A leucine on a loop of the target, a putative pre-16S rRNA nuclease from Leptotrichiaceae, marks this binding site: both the first and second helices of a 72-residue minibinder rest against it. Neighbouring strand and helix residues complete the site.

Target sequence: MKYIGIDYGDTRIGISTCDTLEILATGYCTINRQKEDAITRILEICKEENSYELVIGKPLRLNGNSEIQVEKVEKFSLELKKKEPKINIYYIDERLTTKQAEFYLRTSKKNAKQKRQVVDQIAATIILQTFLDKKNSMNKKNWTE

Starting binder: QYYNEAEMKAILIREIRRYPNDPEASKRIREVLIIFNEFSVLLRQGDPEAARVEREANIALNELLAWLKAKQ

All structures and outcomes here are computed from predicted interfaces, not measured. Each trial makes one replacement in the parent, the best binder so far.

## Trial 1: Leu12Met

Problem: What does Leu12Met do in the binder's first helix?

Solution: It scores level with the parent and is not kept. Methionine packs against target Leu24, which leucine only grazes. Elsewhere, binder Val41 gains contact with target Val118, while binder Asp47 loses its hydrogen bond to target Gln114.

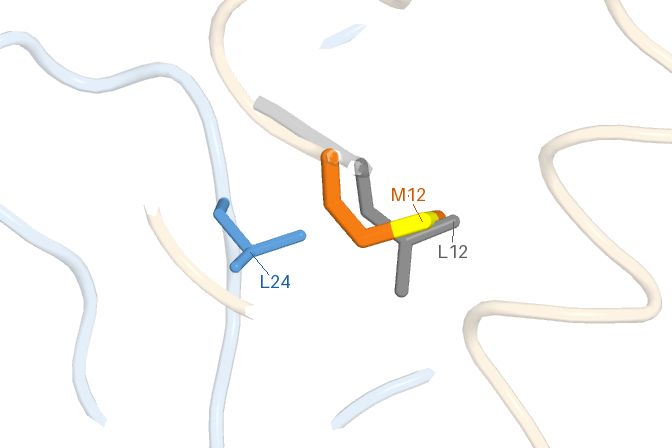
Leu12Met beside target Leu24, with the old side chain gray, the new one orange and the target blue. Here and below, any dashes link polar atoms that lie close in one sampled model; a bond that most other predictions lack is treated as absent in the text.

## Trial 2: Asp47Asn

Problem: How does Asp47Asn fare in the loop after helix 2?

Solution: Predicted affinity is about the same, so Asp47 stays. Its hydrogen bond to target Gln114 becomes a faint contact with asparagine, suggesting that the bond contributes little.

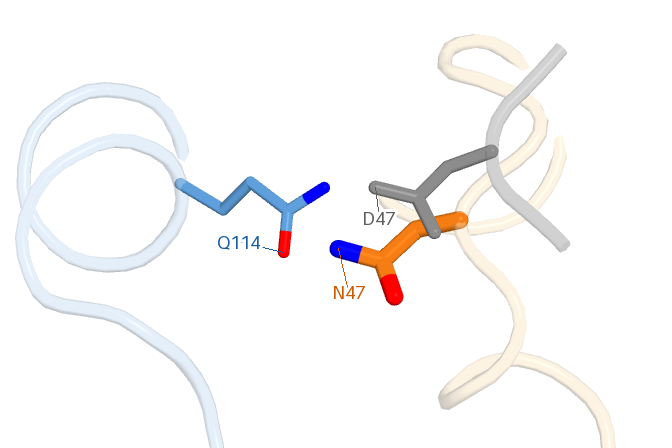
Asp47Asn with target Gln114.

## Trial 3: Glu49Gln

Problem: What follows from Glu49Gln in helix 3?

Solution: The variant ties with the parent, which stands. Glutamate has no consistent target contact, and uncharged glutamine only brushes target Gln114. Binder Ile34 gains packing against target Ile126, without evident benefit.

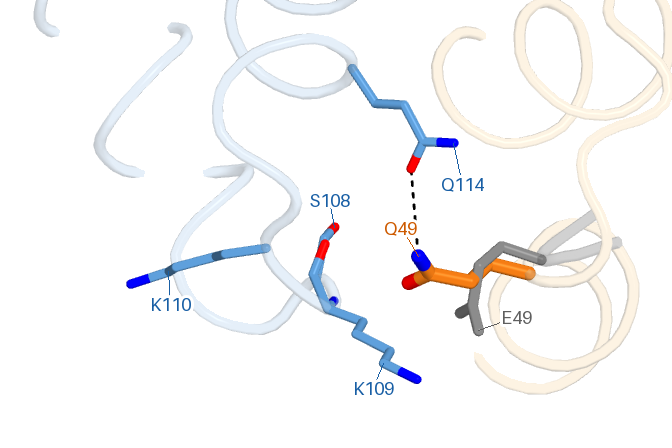
Glu49Gln with target Ser108, Lys109, Lys110 and Gln114.

## Trial 4: Leu33Met

Problem: What does Leu33Met do in helix 2?

Solution: It is expected to enhance affinity and becomes the parent. Both side chains lie against target Leu24 and Gln129. Binder Glu31 and Ile34 gain contacts with target Tyr104 and Ile126, respectively, while binder Lys9 loses Leu24. Flexible, unbranched methionine may let the helix settle more comfortably.

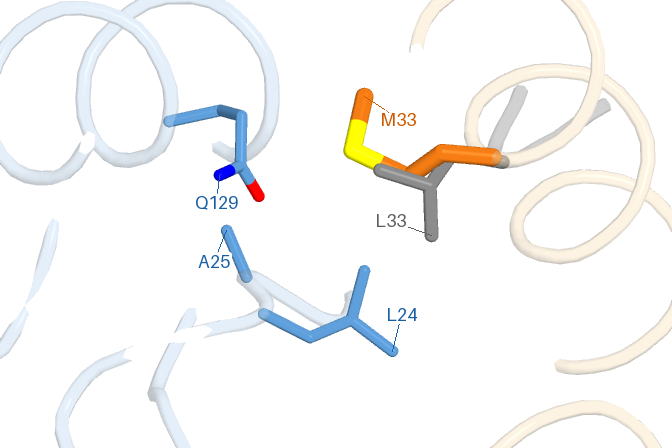
Leu33Met with target Leu24, Ala25 and Gln129.

## Trial 5: Ile16Thr

Problem: How does Ile16Thr fare in helix 1?

Solution: It scores below the parent and is dropped. Isoleucine covers target Ile23 and Leu24, whereas threonine reaches only Ile23. Binder Asn37 also loses its packing against target Thr125. A smaller, more polar side chain probably suits this hydrophobic patch less well.

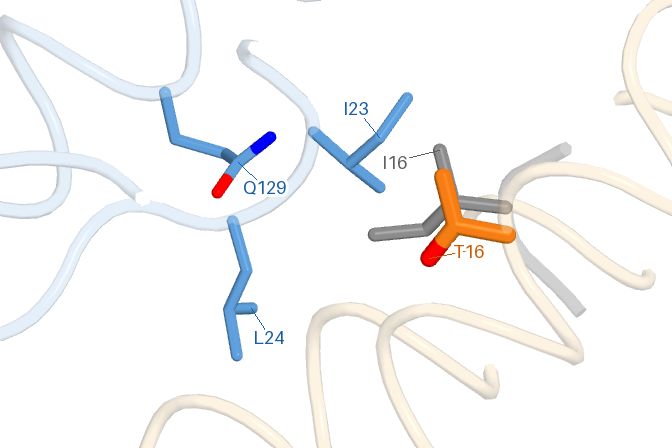
Ile16Thr with target Ile23, Leu24 and Gln129.

## Trial 6: Phe36Tyr

Problem: What is the effect of Phe36Tyr in helix 2?

Solution: Predicted stability holds steady, and the parent stays. Phenylalanine skims target Leu24 and Thr26, while tyrosine packs against Leu24. Binder Asn21 gains a hydrogen bond to target Ser137, and binder Ile13 loses contact with target Asp19.

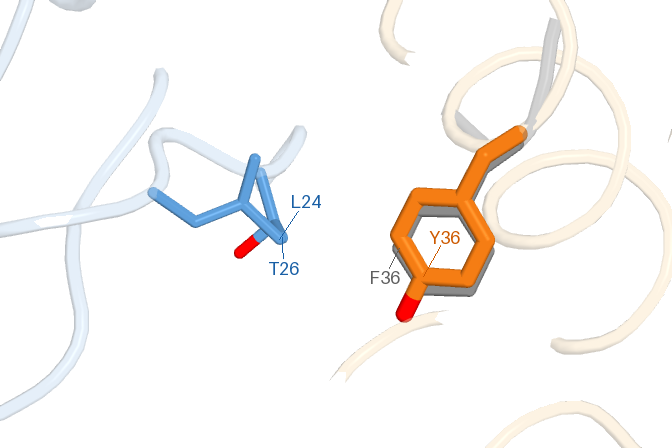
Phe36Tyr with target Leu24 and Thr26.

## Trial 7: Phe36Trp

Problem: What about Phe36Trp at the same position?

Solution: It is predicted to stabilize the complex and is carried forward. Tryptophan turns phenylalanine's glancing contacts with target Leu24 and Thr26 into packing, and binder Lys9 regains Leu24. The changes at binder Asn21 and Ile13 match those seen with tyrosine, so the larger ring's reach is the likelier cause.

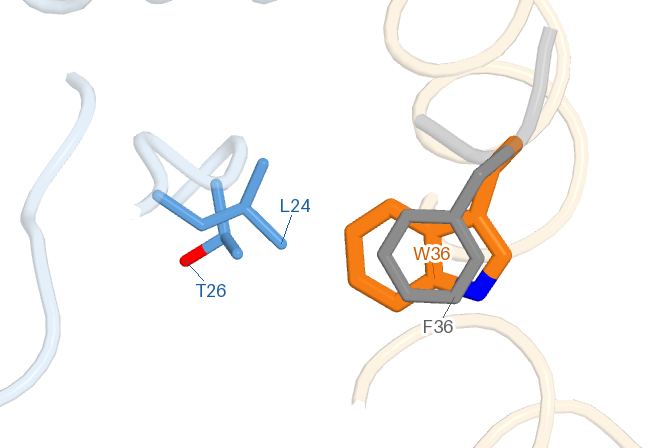
Phe36Trp with target Leu24 and Thr26.

## Trial 8: Arg17Phe

Problem: What does Arg17Phe do in helix 1?

Solution: It scores far below the parent and is discarded. Arginine rests on target Ile23, but the variant cannot be placed reliably on the target, so contacts cannot explain the drop.

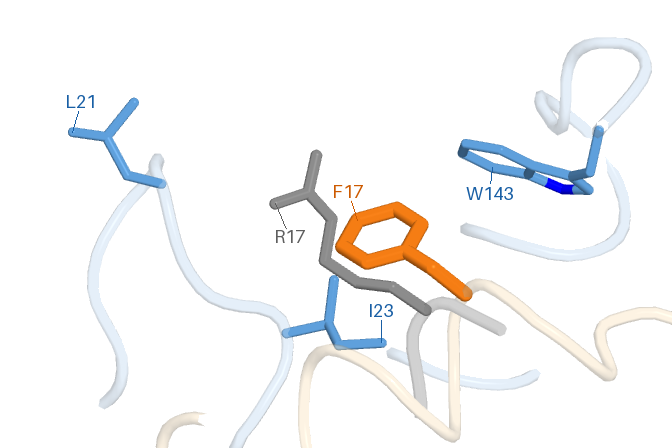
Arg17Phe with target Leu21, Ile23 and Trp143.

## Trial 9: Val41Thr

Problem: How does Val41Thr fare in helix 2?

Solution: It is expected to reduce affinity, so Val41 stays. Valine packs against target Val118 and Gln121, whereas threonine only grazes these and Ile122. The two are similar in shape, so exchanging a methyl for a hydroxyl probably weakens nonpolar packing.

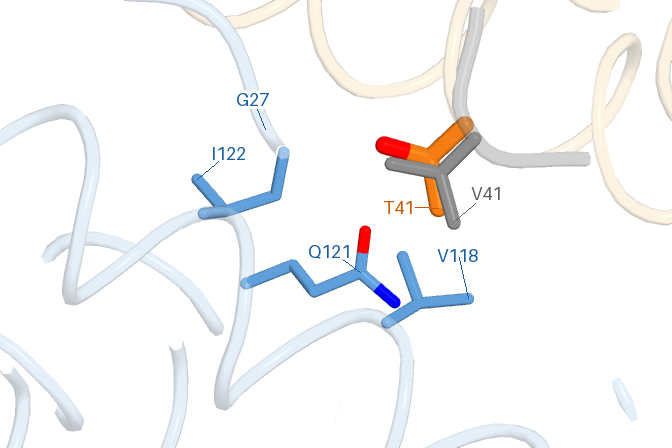
Val41Thr with target Gly27, Val118, Gln121 and Ile122.

## Trial 10: Ile16Asn

Problem: What follows from Ile16Asn in helix 1?

Solution: It is predicted to destabilize the complex greatly and is dropped. Asparagine keeps contact with target Ile23 and adds hydrogen bonds to that residue's backbone and to target Asp133, but loses Leu24. The new bonds apparently cannot make up for isoleucine's hydrophobic cover.

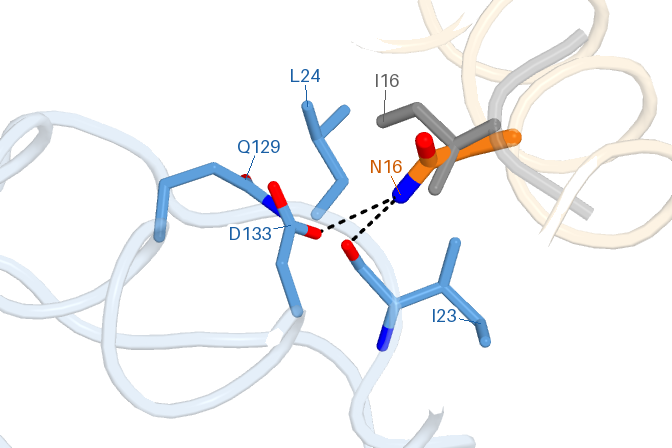
Ile16Asn with target Ile23, Leu24, Gln129 and Asp133.

## Trial 11: Leu12Glu

Problem: What is the effect of Leu12Glu in helix 1?

Solution: The variant scores far below the parent and is set aside. Leucine lightly touches target Leu24, while glutamate yields no dependable binding arrangement. Since methionine is tolerated, a charge beside the hydrophobic patch may be the trouble, though no contacts confirm this.

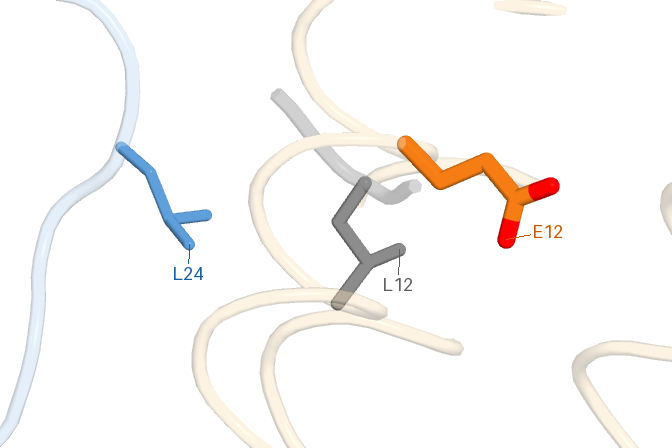
Leu12Glu laid onto the parent's pose, with target Leu24.

## Trial 12: Arg55Lys

Problem: What does Arg55Lys do in helix 3?

Solution: Expected affinity hardly moves, and the parent stands. Both residues are positively charged, and neither makes lasting contact with the target.

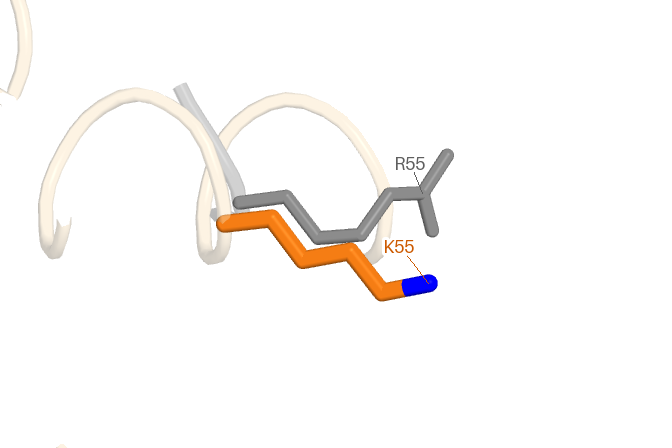
Arg55Lys, with no target residue near enough to draw.

## Trial 13: Arg17Gly

Problem: How does Arg17Gly fare in helix 1?

Solution: It scores on a par with the parent and is not kept. Arginine's packing against target Ile23 gives way to a hydrogen bond from glycine's backbone to target Lys140. Binder Leu12 gains target Leu24, binder Ile16 trades Leu24 for target Gln129, and binder Asn21 loses its bond to target Ser137. The arginine side chain thus seems dispensable.

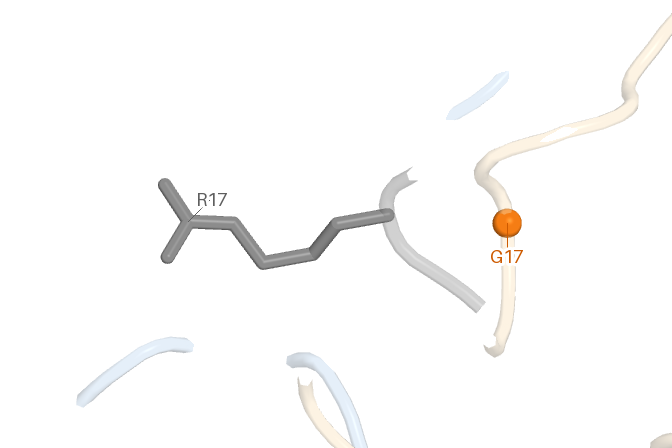
Arg17Gly, with the old binder laid onto the new pose and no target residue near enough to draw.

## Trial 14: Lys9Arg

Problem: What follows from Lys9Arg in helix 1?

Solution: Predicted stability is essentially unchanged, so Lys9 stays. Either long, positive side chain lies against target Leu24. Binder Glu38 exchanges contact with target Leu105 for packing and a hydrogen bond with target Tyr104.

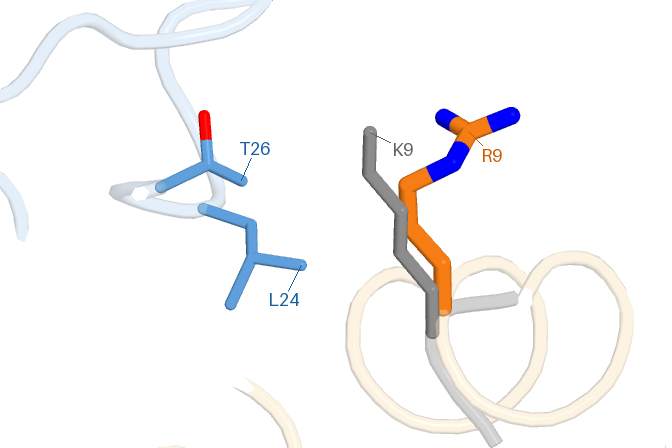
Lys9Arg with target Leu24 and Thr26.

## Trial 15: Ile34Met

Problem: What does Ile34Met do in helix 2?

Solution: It is expected to reduce affinity sharply and is discarded. Both residues meet target Tyr104 and Ile126. Binder Ile35 gains contact with target Arg106, and binder Glu38 a hydrogen bond to target Thr107. However, binder Ile16 leaves target Leu24, and binder Asn21 and Arg30 lose hydrogen bonds to target Ser137 and Thr130, respectively. The longer side chain may shift how the binder sits.

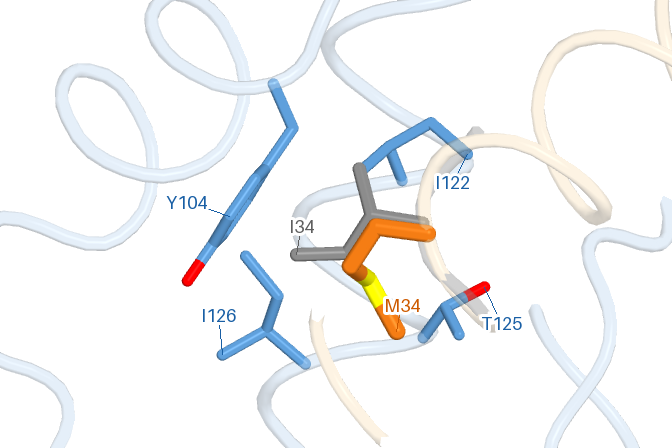
Ile34Met with target Tyr104, Ile122, Thr125 and Ile126.

## Trial 16: Pro20Ile

Problem: How does Pro20Ile fare in the loop after helix 1?

Solution: It scores above the parent and is kept. Proline only brushes target Ser137, whereas isoleucine lies against target Asp133, Asn136, Ser137 and Lys140. Binder Asn37 gains packing against target Thr26, and binder Val41 loses target Val118. Isoleucine probably helps by covering the carbon portions of the target helix's polar side chains.

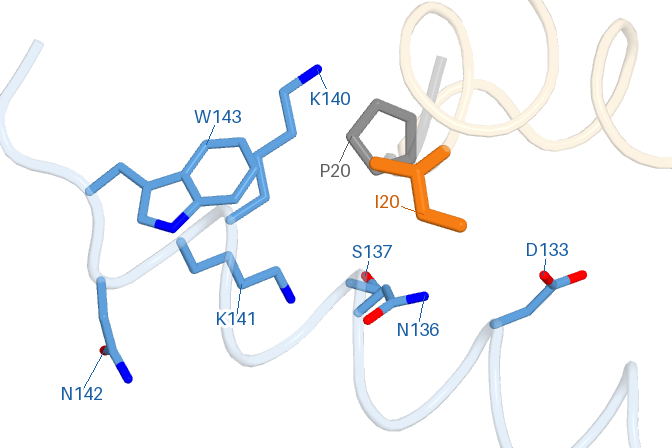
Pro20Ile with target residues including Asp133, Asn136, Ser137 and Lys140.

## What the predictions favor

The best design combines Leu33Met, Phe36Trp and Pro20Ile. It scores far above the start, and its interface is predicted with confidence.

Final binder: QYYNEAEMKAILIREIRRYINDPEASKRIREVMIIWNEFSVLLRQGDPEAARVEREANIALNELLAWLKAKQ

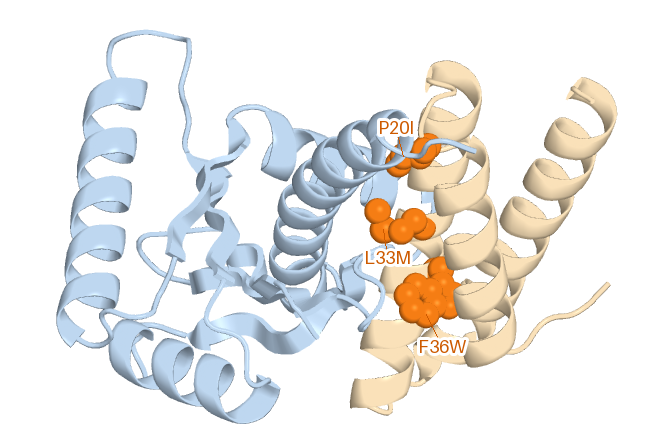
The whole final complex, with the target pale blue, the binder pale orange and side chains that differ from the start as orange spheres.

The predictions favor hydrophobic cover around target Ile23 and Leu24, supplied by binder Ile13, Ile16, a flexible Met33 and a broad Trp36 that also reaches target Thr26. Against the target's helices, they favor branched, nonpolar side chains: binder Ile20, Ile34 and Val41.

Polar contacts complete the modelled interface, though no trial replaces the following residues. Binder Asn37 hydrogen-bonds to the target backbone at Ala25 and Gly27, binder Arg44 does so at Gly27 and Tyr28, and binder Arg30 forms a salt bridge with target Asp133.

Conservative replacements at binder positions 9, 12, 47, 49 and 55 make little predicted difference. The choices to avoid are polar side chains at 16 or 41, glutamate at 12, phenylalanine at 17 and methionine at 34.